Researcher: How does an antibody grip a surface where strand edges offer backbone hydrogen bonds and a neighbouring helix mixes glutamates with hydrophobic side chains? That is the problem posed by this bacterial HicB-like antitoxin domain-containing protein.

Target: MVYKVALFASEEGYSVQVPGLPGCCSQGATEAEALDNIADAIREYLEVAAELAEEAQAELREVEVEA

Starting Fv: VH: QVQLVQSGAEVKKPGSSVKVSCKASGGSIIILPVSWVRQAPGQGLEWMGWIDPLDGRTNYAQKFQGRVIITADESSNTAYMELNSLKSEDTAVYYCAKADPSSYSPKYFTPGFPLDIWGQGTMVTVSS VL: DIVLTQTPLSLPVSLGDQASISCRSSQSLLRSNGYNFLHWYLQKPGQSPKLLIYKASNRASGVPDRFSGSGSGTDFTLKISRVEAEDLGVYFCSQVSYPLIQTFGAGTKLELK

Modelled complex:
Amino acid sequence: MVYKVALFASEEGYSVQVPGLPGCCSQGATEAEALDNIADAIREYLEVAAELAEEAQAELREVEVEA
Amino acid sequence: QVQLVQSGAEVKKPGSSVKVSCKASGGSIIILPVSWVRQAPGQGLEWMGWIDPLDGRTNYAQKFQGRVIITADESSNTAYMELNSLKSEDTAVYYCAKADPSSYSPKYFTPGFPLDIWGQGTMVTVSS
Amino acid sequence: DIVLTQTPLSLPVSLGDQASISCRSSQSLLRSNGYNFLHWYLQKPGQSPKLLIYKASNRASGVPDRFSGSGSGTDFTLKISRVEAEDLGVYFCSQVSYPLIQTFGAGTKLELK
């Protein structure tokens, strides 16, 4: 699965955020490092979000989305 | 490190509105959501809502739904909280707050991170 | 909806005492990534809240090691090994749930006897 992400450069390096996933961000000294780290962030974000949905008594289902 | 500076104290009449500003410095307001928390005199902390300035998405506590509008302006690096139809029980100090990943240097942030940067607070007094 | 219950609400101490503050959550705060998403703040008189402990047991930058956090799941404790005058104030526990909904305990006022 491929996610579009927003990259921001600063004097201290790079940060990355994911549109539609509030609070999901990463950072790195290089763009490549920040992009690698956001992949880990997205995976963890979605795992925790699914867990919290189940605790609120939601039933989880999976849907494949085509581009 | 990001710092948050809020607008000054305000005195308002019941039925009016207030708009508190929260300006970021040392970093961009767009990096991570901005939350608003209030504290009535002598009372605890009450979460009001947040905005994600990246896409403008908001989430409001049920108690404030329909009365609160949280916005952000990237060009001025400022977030705003507007509370309408003020009542005397809205008298409180209003804080903006956010996480700053540089504070404890994680590779990434996900849901559950703390609010480690707080504005100085804005006293709003509602009296007739 | 997650409710955080702090005990005690008021904790009178003498300087040098050990202090212990409890926070109980109505639902587990332990997530599948192994972290407990429970945080502690100190609000000194006239000041904004300041982060003290994050993710149950990690001290924020600049927090003295006399502060320690412990617990998992639903029961959490903040301990101060020897209370100093600068430690007086109100302690709040807090949790963050999806989507970034925050809940605060009612607070514990640490005050001199």

Modeller: Every structure and binding effect here is computed, not measured. Numbering is sequential along each chain; H: marks the heavy chain, L: the light, and target residues have no prefix. Each variant is made from, and compared with, the reference, the best design so far.

Researcher: Does binding survive H:Trp50→Val, H:Pro101→Leu, L:Gln27→His and L:Tyr98→Trp intact?

Modeller: No, it is predicted to weaken. In the reference, H:Trp50 rests against Pro22 and L:Tyr98 against helical Tyr45, Ala49 and Leu52; the other positions are peripheral. The variant has no reliable pose, so the cause is unresolved.

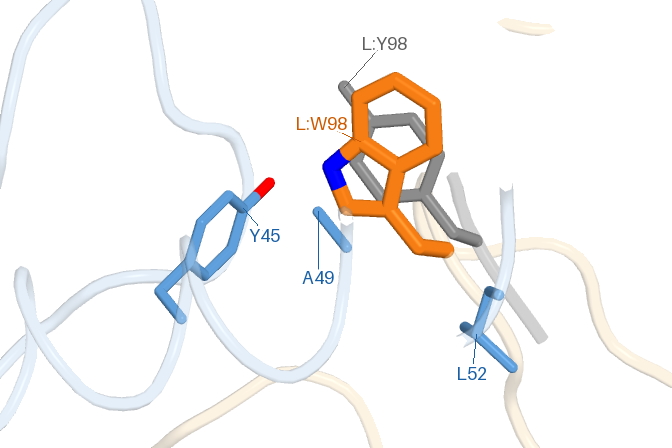
L:Tyr98→Trp beside Tyr45, Ala49 and Leu52, with the old side chain gray, the new orange and target residues blue. In every panel, a dashed line is a polar contact in that particular model; the text counts only contacts that most of the models share.

Researcher: Would H:Asp52→Gln, H:Tyr108→Ile, L:Arg31→His and L:Asn33→Asp count as affinity maturation?

Modeller: No, predicted affinity erodes sharply. H:Tyr108 and L:Asn33 normally hydrogen-bond to Glu44, L:Arg31 forms a salt bridge with Glu55, and H:Asp52 meets Pro22. Removing donors and adding negative charge near glutamates may hurt, though no dependable pose emerges.

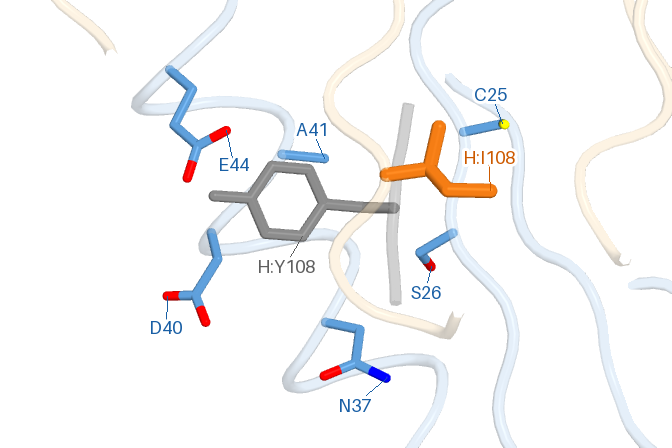
H:Tyr108→Ile with Ser26, Asp40, Ala41 and Glu44.

Researcher: What is the impact of H:Lys107→Asn, H:Phe109→Ile, L:Leu30→Lys and L:Arg31→Ser?

Modeller: Computed binding strength decreases. The original H:Lys107 and H:Phe109, in CDR-H3, pair backbone to backbone with Gln27 and Cys25, while L:Leu30 only grazes Glu51. Serine cannot reproduce the L:Arg31 salt bridge, but the pose is too uncertain to assign blame.

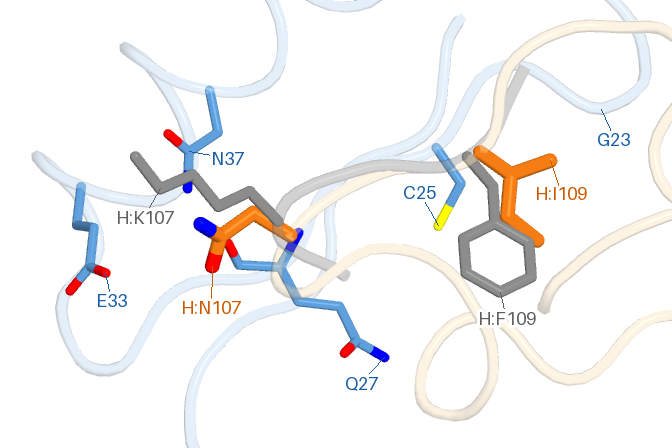
H:Lys107→Asn and H:Phe109→Ile with Cys25, Gln27 and Asn37.

Researcher: Should I expect H:Thr110→Asn to boost binding?

Modeller: No, expect a decline. Threonine lies against Glu44, and its branched side chain may help shape CDR-H3. Asparagine yields no trustworthy pose to check that against.

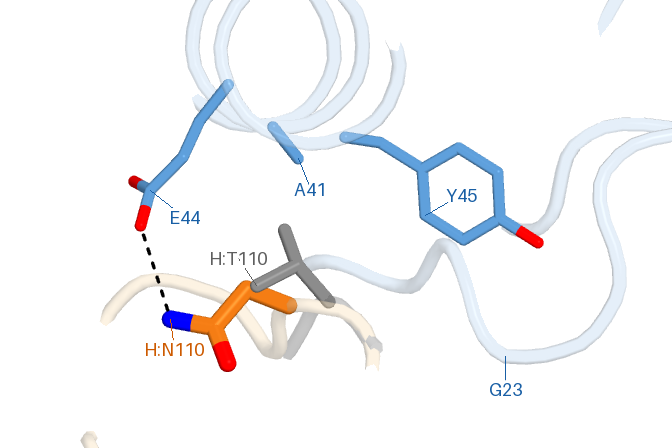
H:Thr110→Asn with Ala41, Glu44 and Tyr45.

Researcher: Is binding diminished with H:Pro101→Ser, H:Phe109→Asn, L:Ser32→Asn and L:Phe37→Arg?

Modeller: Yes, in the prediction. Polar side chains replace nonpolar ones near Cys25 and Val48, and the serine that hydrogen-bonds to Glu51 changes too. With the pose unsettled, their effects cannot be separated.

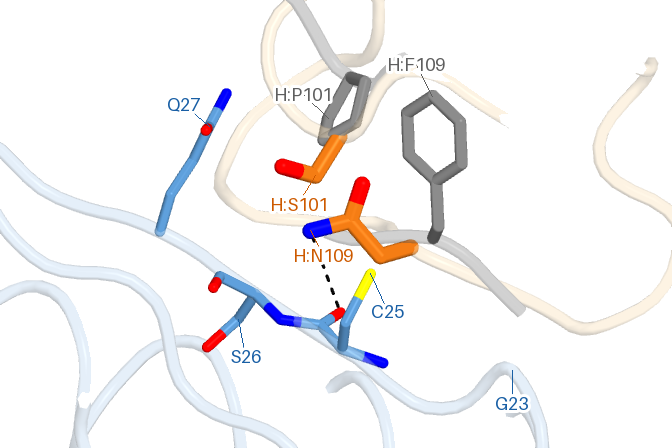
H:Phe109→Asn and H:Pro101→Ser with Cys25, Ser26 and Gln27.

Researcher: Does binding hold up under H:Pro33→Ile?

Modeller: No, modelled binding weakens. This CDR-H1 proline fits against the target loop at Pro22 and Gly23, whereas isoleucine keeps only Pro22. The compact ring probably matches that loop better.

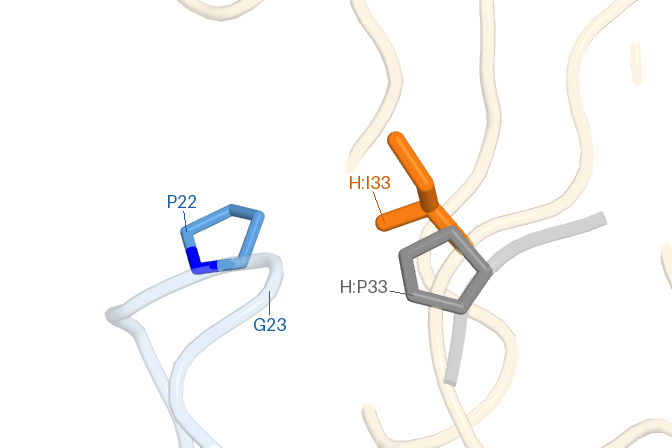
H:Pro33→Ile with Pro22 and Gly23.

Researcher: Would H:Tyr108→Arg mature affinity?

Modeller: No, it erodes computed affinity. Tyrosine spans Ser26, Asp40, Ala41 and Glu44, hydrogen-bonding to the last. Arginine retains only Ala41, and H:Lys107 loses Asn37. Complementary charge apparently cannot replace the ring's fit between strand and helix.

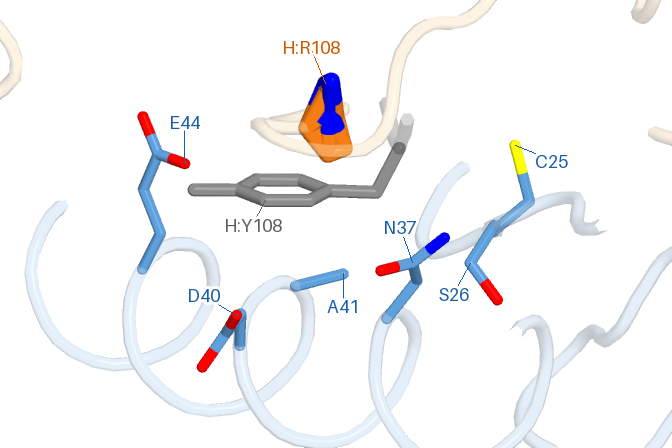
H:Tyr108→Arg with Ser26, Asp40, Ala41 and Glu44.

Researcher: How do H:Ile30→Val, H:Ile31→Leu, H:Tyr108→Glu and L:Leu30→Ile affect binding strength?

Modeller: It falls steeply in the prediction. The aliphatic swaps are conservative, though both heavy-chain isoleucines contact Phe8. Glutamate at H:108 could be repelled by Asp40 and Glu44, but it is not isolated and the pose is unreliable.

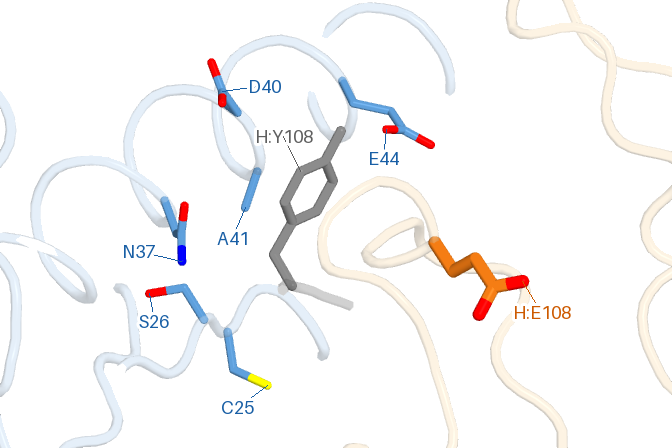
H:Tyr108→Glu, laid onto the reference pose, with Asp40, Ala41 and Glu44.

Researcher: Is a boost likely from L:Phe37→Leu?

Modeller: No, a decline is expected. The CDR-L1 phenylalanine skims Val48; leucine meets Leu52 instead, and L:Tyr98 shifts from Ala49 to Ala53. These contacts do not clearly explain the loss.

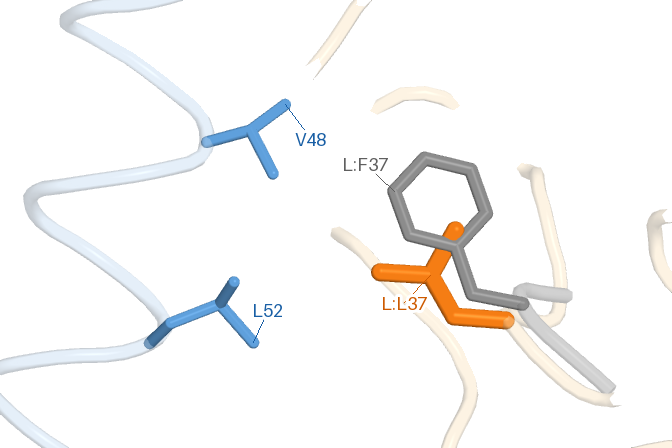
L:Phe37→Leu with Val48 and Leu52.

Researcher: Is binding diminished in the L:Ser32→Val variant?

Modeller: No, predicted binding is enhanced, and this becomes the reference. Valine gives up serine's side-chain hydrogen bond to Glu51, keeps the backbone one, and nestles against Glu47, Val48 and Glu51. Glutamates have nonpolar stems, and covering these along with Val48 seems worth more than the lost bond.

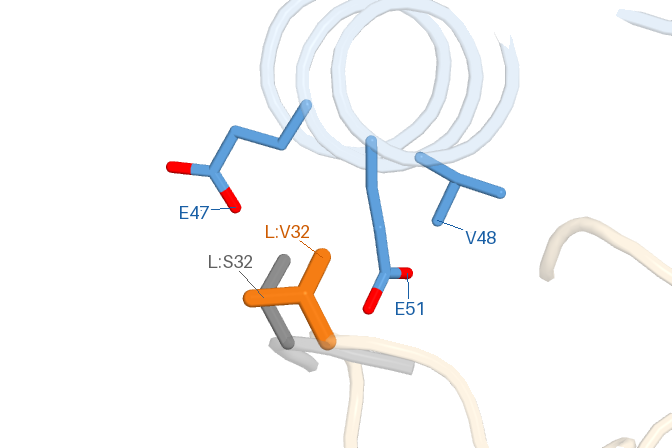
L:Ser32→Val with Glu47, Val48 and Glu51.

Researcher: Does binding survive H:Ile31→His, H:Leu54→Ile, H:Pro106→Ser and H:Phe113→Ile?

Modeller: Not intact; it weakens in the model. Histidine still meets Phe8, but H:Ile54 trades Gln17 for Ala6, H:Ser106 makes no lasting contact and H:Ile113 nearly leaves Gly23. H:Ile30 also loses its backbone bond to Gln17. Several small losses may add up.

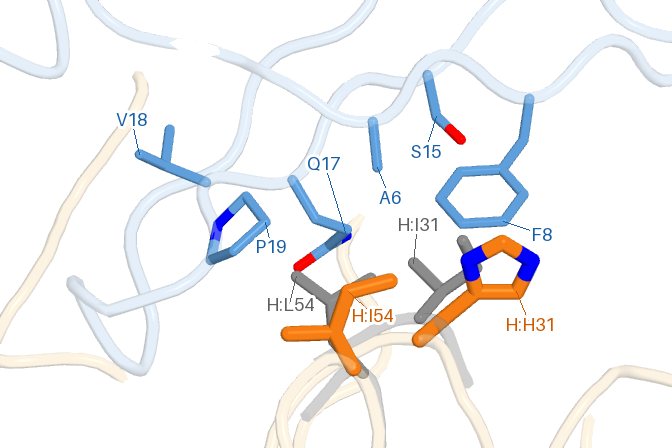
H:Leu54→Ile and H:Ile31→His with Ala6, Phe8, Gln17 and Pro19.

Researcher: Would H:Phe109→Leu be an affinity-maturing change?

Modeller: Yes, it matures predicted affinity and is carried forward. The backbone bond to Cys25 persists. Leucine gives up the ring's packing against that cysteine, which H:Pro101 now takes on, so a smaller side chain may let the loop settle closer.

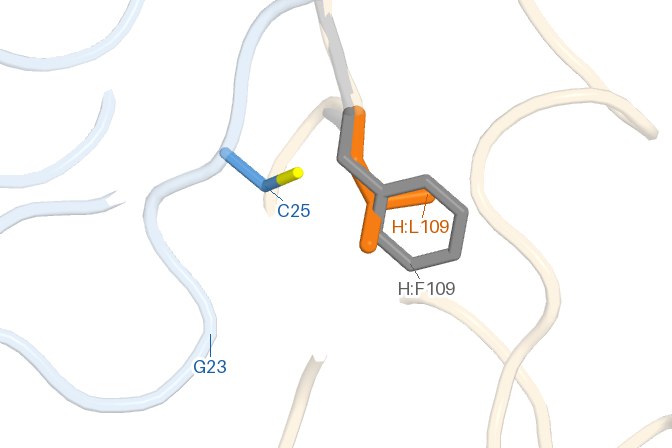
H:Phe109→Leu with Gly23 and Cys25.

Researcher: What does H:Pro106→Ala do to binding strength?

Modeller: Computed strength is essentially unaffected, so the reference stands. Proline only brushes Gln27, while alanine makes a backbone hydrogen bond to it. H:Ser105 loses its own bond to Gln27, so the exchange may cancel out.

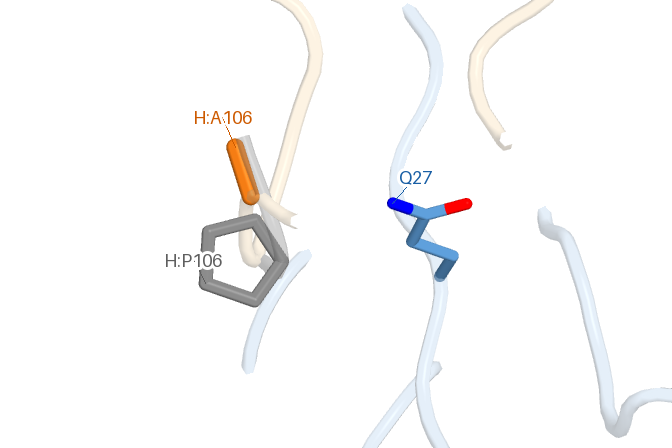
H:Pro106→Ala with Gln27.

Researcher: Should I expect a boost from H:Ile30→Leu, H:Pro101→Ile, H:Pro106→Gly and H:Leu109→Met?

Modeller: Yes, a boost is predicted, and all four enter the reference. H:Ile101 extends proline's packing from Cys25 to Ser26 and Gln27. H:Gly106 and H:Tyr104 gain backbone bonds to Gln27 as H:Ser105 loses its own, while H:Leu30 and H:Met109 preserve their predecessors' contacts. Fuller coverage of the strand may explain the gain, but no single mutation can be credited.

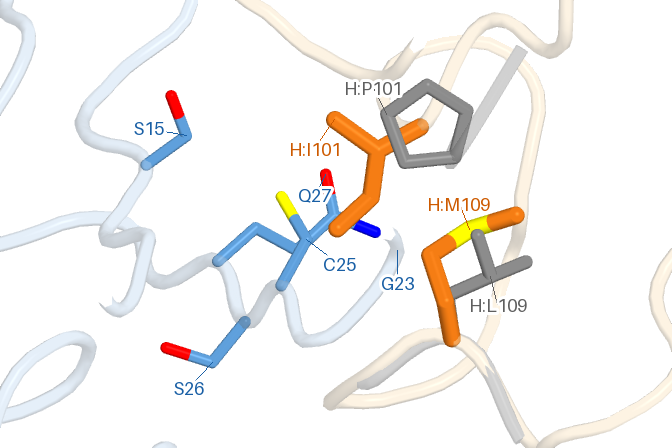
H:Pro101→Ile and H:Leu109→Met with Cys25, Ser26 and Gln27.

Researcher: Does H:Leu32→Thr diminish binding?

Modeller: Yes, severely, by prediction. Leucine covers Gly23 and Cys25 and bonds to Gln17 through its backbone; threonine hardly reaches the target. H:Ile31 takes over that bond but leaves Phe8, and H:Ile101 and H:Tyr104 lose their bonds to Gln27. The longer hydrophobic side chain seems to anchor both CDR-H1 and CDR-H3.

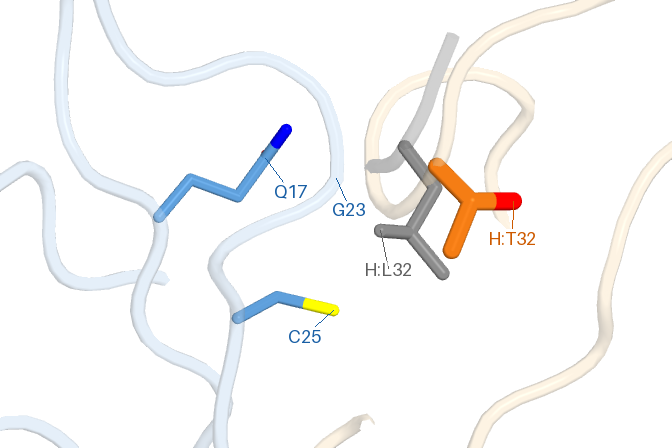
H:Leu32→Thr with Gln17, Gly23 and Cys25.

Researcher: Does binding come through H:Leu30→Phe, H:Leu32→Met, H:Tyr108→Phe and L:Phe37→Ile intact?

Modeller: No, it is predicted to weaken greatly. Methionine keeps leucine's contacts, but H:Phe30 loses Phe8 and L:Ile37 draws back from Val48. H:Phe108 packs like tyrosine yet lacks the hydroxyl that bonds to Glu44. Any of these losses could contribute.

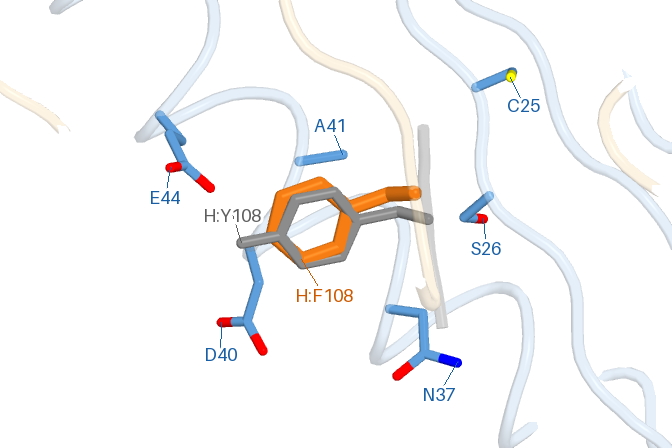
H:Tyr108→Phe with Ser26, Asp40, Ala41 and Glu44.

Researcher: Would H:Leu54→Phe, H:Ile101→Leu, H:Thr110→Phe and L:Ser97→Thr mature affinity?

Modeller: No, modelled affinity erodes badly. H:Phe54 loses Gln17, backbone bonds to Gln27 vanish at H:101 and H:106, and H:Pro33 leaves Pro22. H:Phe110 reaches Tyr45, while L:97 stays marginal near Leu52. The added bulk may unseat the heavy-chain loops.

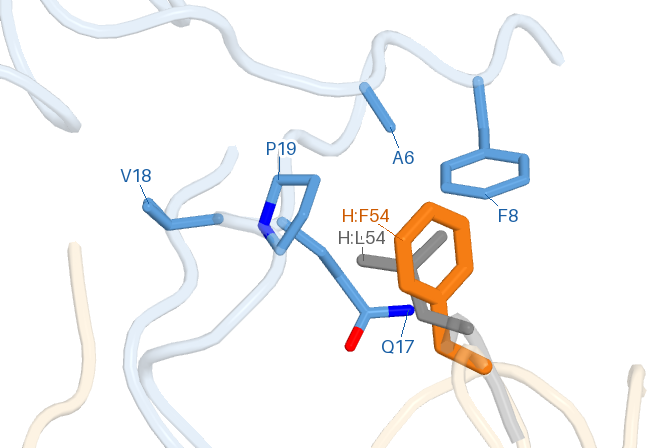
H:Leu54→Phe with Ala6, Phe8, Gln17 and Pro19.

Researcher: What is the impact of L:Tyr35→Trp?

Modeller: Predicted binding strength is about the same, and the reference stays. Either ring only grazes Glu44, so this CDR-L1 position probably contributes little.

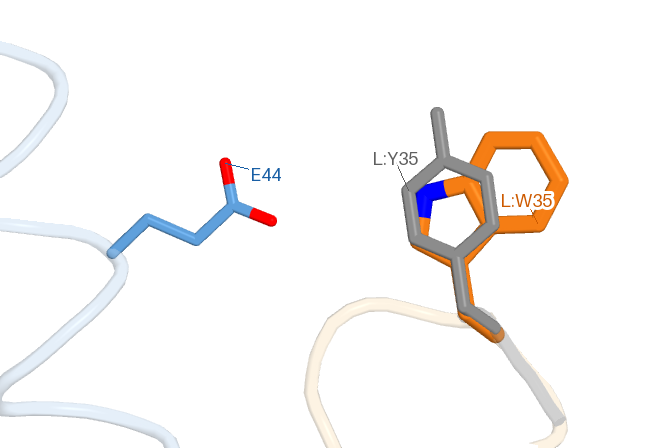
L:Tyr35→Trp with Glu44.

Researcher: Which design is best overall?

Modeller: The one carrying H:Ile30→Leu, H:Pro101→Ile, H:Pro106→Gly, H:Phe109→Met and L:Ser32→Val. It is predicted to bind far better than the start, with moderate confidence in its interface.

Final Fv: VH: QVQLVQSGAEVKKPGSSVKVSCKASGGSILILPVSWVRQAPGQGLEWMGWIDPLDGRTNYAQKFQGRVIITADESSNTAYMELNSLKSEDTAVYYCAKADISSYSGKYMTPGFPLDIWGQGTMVTVSS VL: DIVLTQTPLSLPVSLGDQASISCRSSQSLLRVNGYNFLHWYLQKPGQSPKLLIYKASNRASGVPDRFSGSGSGTDFTLKISRVEAEDLGVYFCSQVSYPLIQTFGAGTKLELK

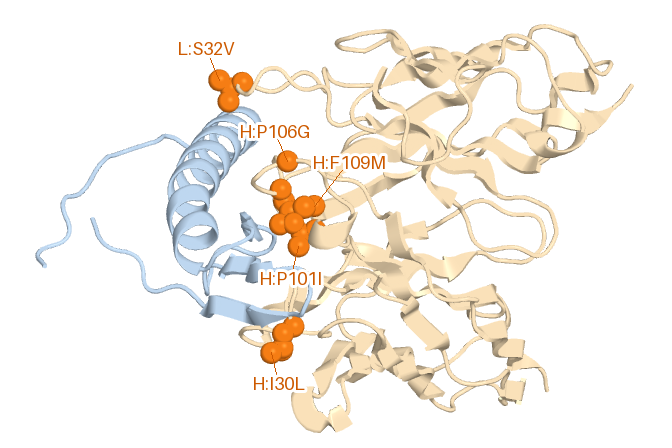
The final complex, with the target pale blue, the binder pale orange and side chains that differ from the start as orange spheres.

Researcher: What does this target want from a binder?

Modeller: The predictions favor backbone hydrogen bonds to the strands, supported by well-fitted nonpolar side chains. CDR-H1 bonds to Gln17, with H:Leu32 over Gly23 and Cys25, H:Pro33 against Pro22, and aliphatic H:30, H:31 and H:54 around Phe8. CDR-H3 bonds to Cys25 and Gln27, with leucine or methionine at H:109 and, in the best combination, H:Ile101 and H:Gly106.

Toward the helix, they favor H:Tyr108 reaching Glu44, a small hydrophobe at L:32 and the ring of L:Phe37. The best design also keeps L:Arg31 paired with Glu55, L:Asn33 bonded to Glu44 and L:Tyr98 against Leu52. They argue against a short polar residue at H:32, isoleucine at H:33, asparagine at H:110, and trading H:Tyr108 for a charge merely because its neighbours are acidic.